Q: The target is a lipocalin family protein, with this sequence: MASQKPIKMSRLVGLWFSAGLIIWCTAFRADPEFNAVQWSQTWLSRCFDPFSDNIKLKKWELSISNEGFFRLRKYFPNGKQEYFSFYLKRFDDMNYIGTTEAGTILLKTKNQDIIVQTYNDPKGNIDSMTNILPLPVKNIEPEQLDSLQHTLASLKQGYN

The starting minibinder has this sequence: SPEEAKLQALIEILEAHGKKFGIPEKTVEQIAQILKGAFEDGEDIEKAAERLKKFIEKLAKENQ

Co-folded model of the target and the binder:
């Protein structure tokens, strides 16, 4: 009773995932001069969508220090600022919600490790902690998202 | 410089305040880095430090 009825579908799925991972790894083989911090900062800055919720930011600043300190400051037309910061050693995971044209990257920490501060907020300034930082982005390819997730995970590991 | 010495003194005050209130060292480190960023951005670091001291106190209450 040879039942080689197609367990094949699950083996094929496994092969595709494995092949995809191998291609990914070889595509990102280390260049001696690859700078994961600089790449992550540059890529996120290029993809960041300053037009969200029908409000275009007056200005925004996104940086990652060599020590892995992530900063995002948003400047609103009314003078309000929102400031988000955390160390990448606290990075847990990221998710994406949206389409290739527009969406939101969710940067996550396991604990409340993201500090949120507001300035010049008409409703009063806040200082708080959260575990999710939403980044509105545009024109995103799935391979680039996978690259970012892999790179941030590698940076986290290197800082711990 | 006198401004860098002031920054360092304020960082030490924040670190001592965080320790006094039992804030995890990782959180205090991040708070100190926020003050360093304010210095680099040319902000009023005394005002920034006072705000961060109050934030430390708020965090301590939330952990009770």

A: All the structures and binding outcomes discussed here are computed, and none is measured.

Q: What does Q30->V do in the binder's second helix?

A: Q30 lies against the target's F69, Y87 and I115 and hydrogen-bonds to the backbone at S85 and D113. With valine, computed binding goes up, and the change is kept. V30 gives up those hydrogen bonds but touches the target's F69, S85, Y87 and I115. Binder I34 now reaches target S85 and Q117, while binder E29 leaves target Y87. A compact, nonpolar side chain probably suits this largely hydrophobic patch better than an amide does.

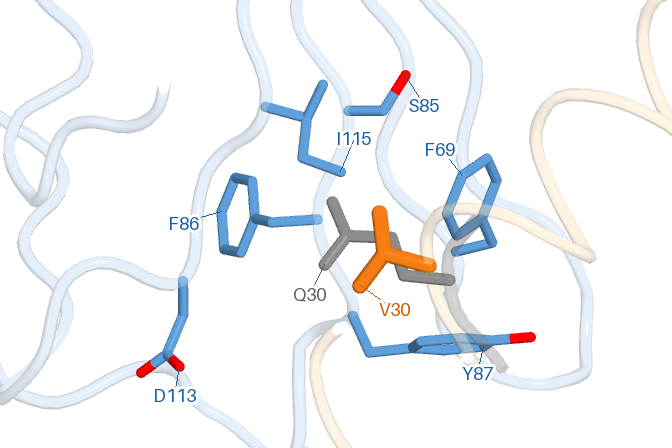
Q30->V, with the old side chain in gray, the new one in orange, and target residues including F69, Y87 and I115 in blue. Throughout, dashed lines are the polar contacts of just the one model drawn; some don't hold up in repeat predictions, and the text doesn't count them.

Q: With V30 in place, what about F55->W in the third helix?

A: F55 rests on the target's I115, D127 and S128. Predicted affinity is far lower with tryptophan, so phenylalanine stays. No reliable bound arrangement emerges, which leaves no new contacts to interpret. The double ring may simply be too large for the space.

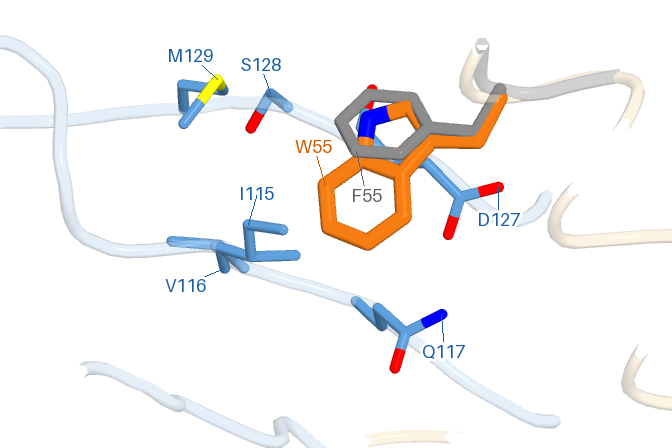
F55->W, overlaid on the earlier design's pose near target I115, D127, S128 and M129.

Q: And F55->H?

A: This replaces the same phenyl ring on target I115, D127 and S128, and it is predicted to destabilize the complex greatly. The binder's placement is again uncertain. Histidine is smaller and more polar, so it plausibly makes a poor partner for the target's nonpolar I115.

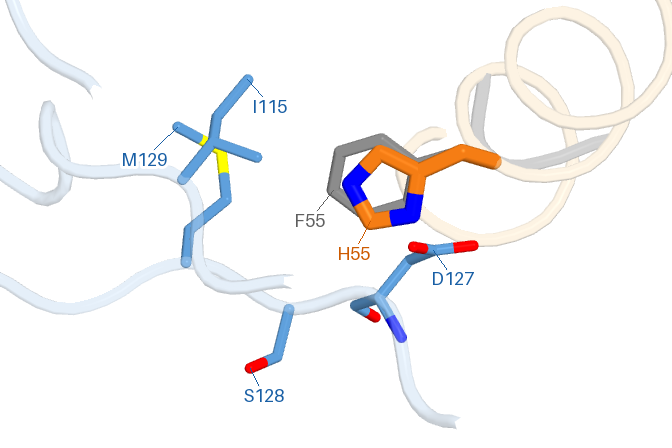
F55->H, overlaid on the earlier design's pose beside target I115, D127, S128 and M129.

Q: How does E29->Q fare in the second helix?

A: E29 forms a salt bridge with the target's K89. Computed binding goes down sharply against the best design so far. Q29 only grazes target F69 and Y87, and the binder shifts. Its K26 moves away from the like-charged target R90 but loses a salt bridge to D113, and its T27 comes off target M129. Since glutamine has nearly the shape of glutamate, the charge seems to be what anchors this end of the helix.

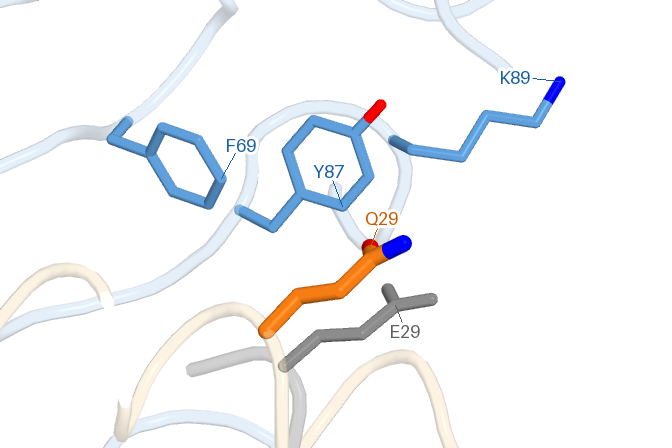
E29->Q, shown with target F69, Y87 and K89.

Q: What happens with R51->N in the third helix?

A: R51 hydrogen-bonds to the target's backbone at T118 and I126, and lies along D127, forming a salt bridge with it. The asparagine design has much lower predicted affinity and cannot be placed on the target with confidence. A short, neutral side chain probably can neither reach those backbone groups nor replace the charge pair.

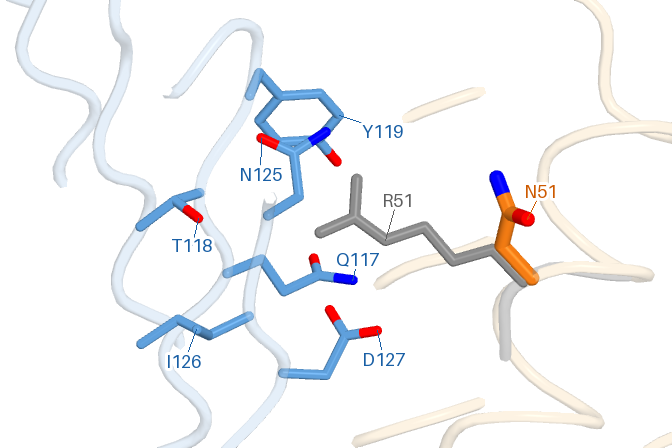
R51->N, overlaid on the earlier design's pose near target T118, I126 and D127.

Q: What does F55->L do?

A: It removes the aromatic ring from target I115, D127 and S128, and computed binding goes down a long way. Leucine touches target I115, D127 and M129. Elsewhere, binder I34 gains contact with target F69, but binder K26, T27 and V30 lose their links to target D113, M129 and F69, respectively. Taken with tryptophan and histidine, this suggests that the site prefers a flat, nonpolar ring of phenylalanine's size.

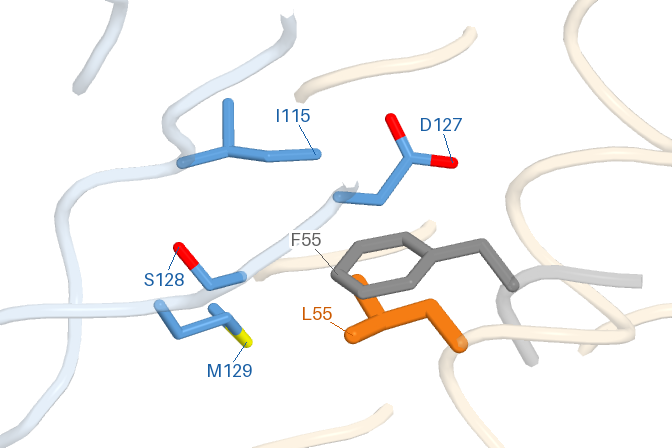
F55->L among target I115, D127, S128 and M129.

Q: What about G37->F in the second helix?

A: G37, with no side chain, only brushes the target's R71. Phenylalanine is predicted to stabilize the complex, and it joins V30 in the best design so far. The ring sits against target F69 and R71, and binder F55 picks up contact with target M129. The likely gain comes from covering unused surface, since an aromatic ring pairs well with both another ring and an arginine. Replacing glycine may also steady the helix.

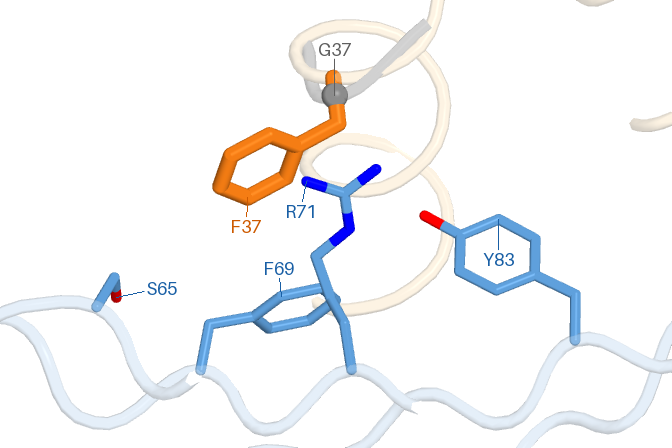
G37->F, shown with target S65, F69, R71 and Y83.

Q: How does that design respond to E43->P?

A: E43, in the loop between the binder's second and third helices, makes a salt bridge with target R73. Predicted affinity is lower with proline, so the change is dropped. P43 has no lasting contact with the target. Binder D41 now pairs with target R73, and binder K26 leans on target R90, but these apparently fail to compensate. Proline may also restrict the loop's shape.

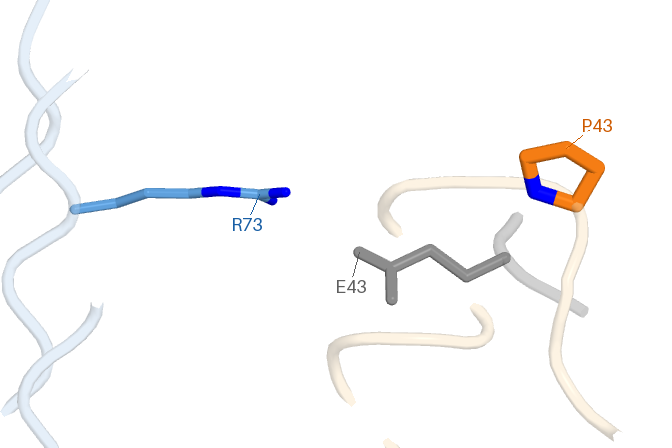
E43->P, shown with target R73.

Q: What comes of L52->Q in the third helix?

A: L52 makes only glancing contact with target Q117. Computed binding is essentially unchanged, and leucine stays. Q52 hydrogen-bonds to target Q117, while binder R51 trades its close packing on target D127 for Y119. The new hydrogen bond may only repay the cost of taking two amides away from water.

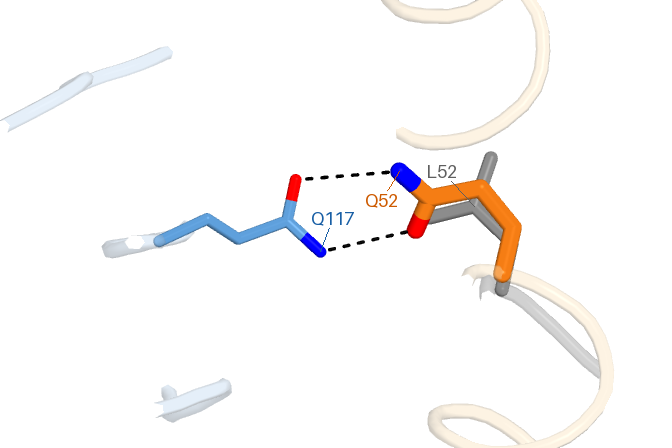
L52->Q beside target Q117.

Q: And R51->Q?

A: The arginine it replaces holds the target's T118 and I126 backbone and the charge of D127. This change is predicted to destabilize the complex. Q51 just skims target Y119 and D127, although binder K26 gains contact with target R90. Glutamine can donate hydrogen bonds, but it probably lacks the reach and positive charge this site favors.

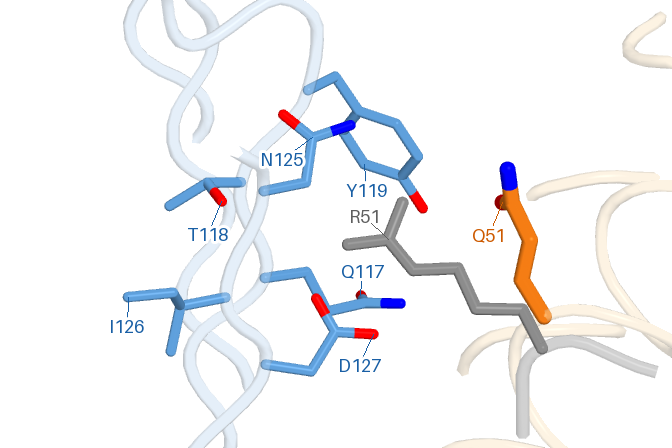
R51->Q, with target residues including T118, Y119, I126 and D127.

Q: What does Q33->D do in the second helix?

A: Q33 lies against target F69 and Y87 and hydrogen-bonds to Y87. With aspartate, predicted affinity is far lower. D33 keeps the F69 contact and the hydrogen bond but no longer packs against Y87, and binder F55 loses target M129. A shorter, charged side chain is probably costly beside these aromatic rings, even with a hydrogen bond in place.

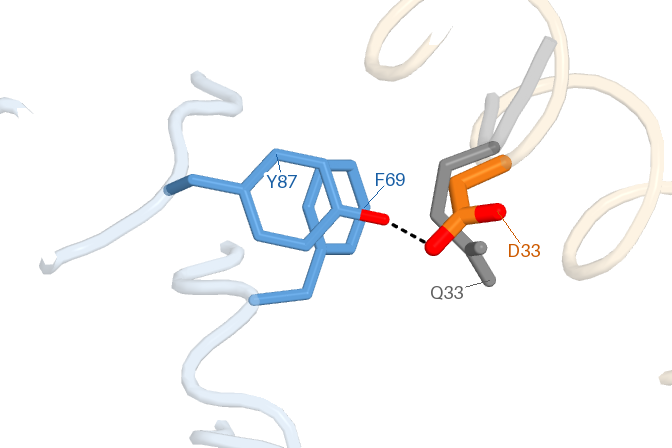
Q33->D next to target F69 and Y87.

Q: How about L52->F?

A: Here again the leucine is only just within reach of target Q117. Predicted affinity stays about level, so the change is not carried forward. F52 settles against target Q117, and binder K26 and I34 gain contacts with target R90 and F69, respectively. The contacts do not explain why this brings no gain, but the position appears to accept quite different side chains.

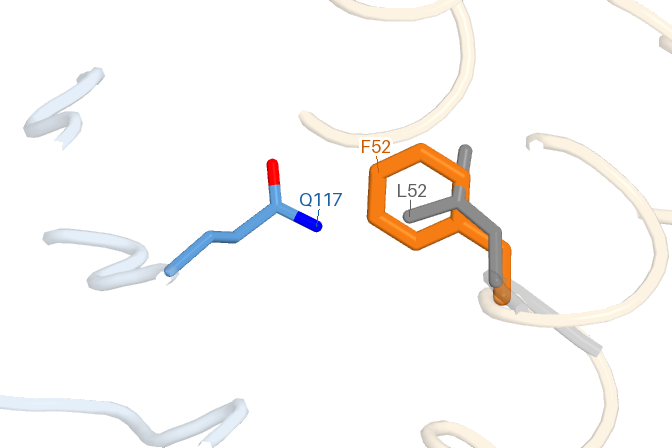
L52->F beside target Q117.

Q: What happens with R51->Y?

A: This takes away arginine's salt bridge to target D127 and its bonds to the T118 and I126 backbone. Computed binding goes down steeply. Tyrosine lies against target Q117, Y119 and D127 and hydrogen-bonds to D127, while binder F55 loses target M129. As with asparagine and glutamine, a neutral side chain seems unable to stand in for arginine's combination of charge and backbone bonds.

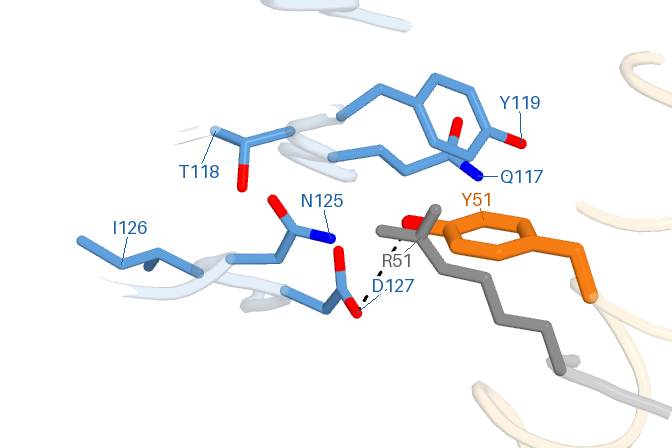
R51->Y, with target residues including Q117, Y119 and D127.

Q: What is the effect of E50->I in the third helix?

A: E50 has no persistent contact with the target. The change is predicted to leave the complex about as stable as before, and glutamate stays. Isoleucine finds no steady partner either, which probably explains why so different a side chain matters so little.

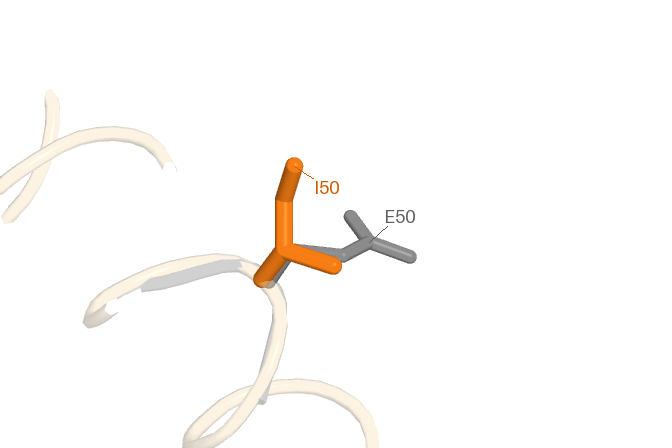
E50->I, with no target residue near enough to be drawn.

Q: What about V30->Y?

A: V30 nestles among target F69, S85, Y87 and I115. Tyrosine is predicted to destabilize the complex severely, so valine remains. Y30 touches target F86, Y87, D113 and I115 and hydrogen-bonds to the Y87 backbone. However, binder T27, I31 and I34 lose contact with target M129, I115 and S85, respectively. The bulky ring likely props the helix away from a surface that valine lets it approach.

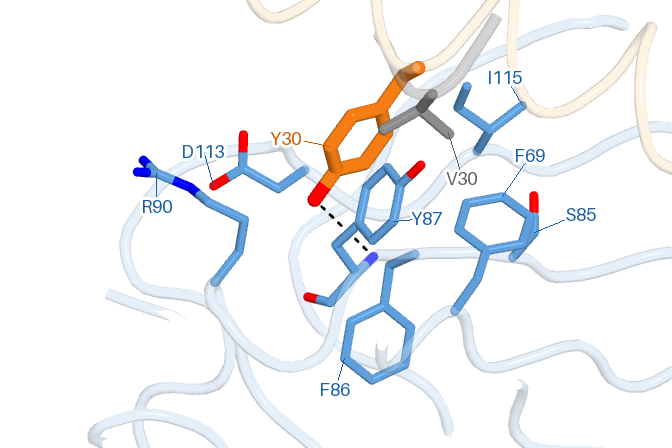
V30->Y, with target residues including F69, F86, Y87, D113 and I115.

Q: How does I31->D fare, one position along?

A: I31 rests against target I115. Computed binding goes down relative to the best design so far. D31 hardly reaches I115, so the probable cause is the exchange of a hydrophobic contact for a charge beside a nonpolar side chain.

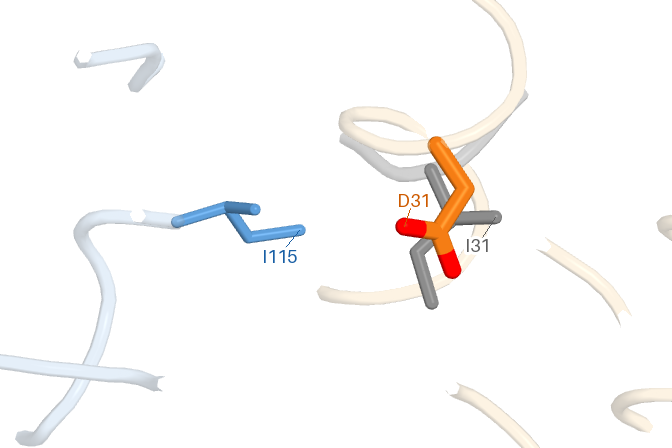
I31->D beside target I115.

Q: And E25->D in the second helix?

A: E25 does not engage the target in any steady way. Predicted affinity is about the same, and the change is not kept. D25 also lacks a regular partner, so shortening the side chain while keeping its charge presumably leaves the interface alone.

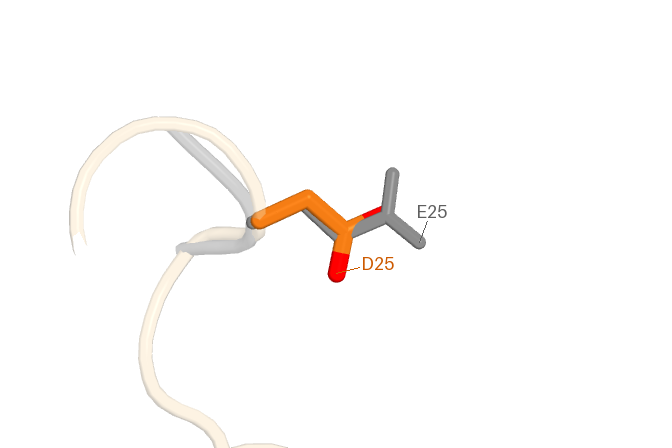
E25->D, with no target residue close enough to appear.

Q: Which design is best overall?

A: It is the one carrying Q30->V and G37->F. Its predicted affinity is far higher than the starting design's, and its interface is modelled with confidence. Its sequence is: SPEEAKLQALIEILEAHGKKFGIPEKTVEVIAQILKFAFEDGEDIEKAAERLKKFIEKLAKENQ

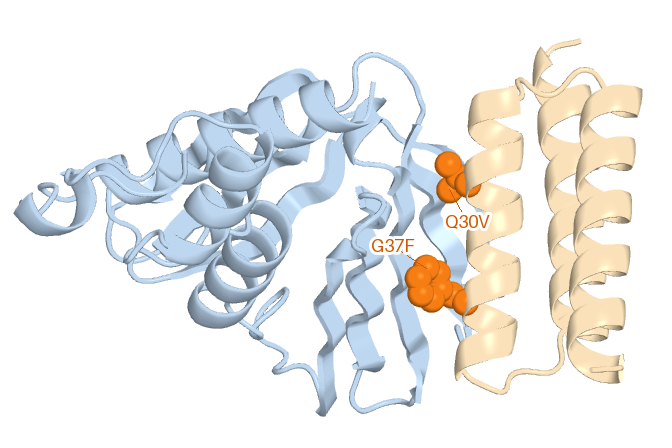
The whole final complex, with the target in pale blue, the binder in pale orange, and the changed side chains V30 and F37 as orange spheres.

Q: What does this target want from a binder?

A: The predictions favor a close, mostly nonpolar fit against the target's strands. On the binder's second helix, that means a compact valine at 30 among target F69, S85, Y87 and I115, isoleucines at 31 and 34 against target I115, a neutral glutamine at 33 along target Y87, and an aromatic ring at 37 on target F69 and R71. On the third helix, they favor phenylalanine at 55, over target I115 and M129, and arginine at 51, which pairs with target D127 and bonds to the nearby backbone.

Around this core, they favor acidic binder residues facing basic target ones: E29 with K89 and E43 with R73. Binder D41 pairs similarly with target R71, though no design tests it. Binder positions 25, 50 and 52 tolerate the changes tried without a predicted gain.

The predictions argue against a bulky ring at binder position 30, aspartate at 31 or 33, removing the charge at 29 or 51, proline at 43, and a larger, more polar or nonaromatic side chain at 55. An added hydrogen bond or contact is not enough by itself to raise computed binding, especially when it displaces the contacts around it.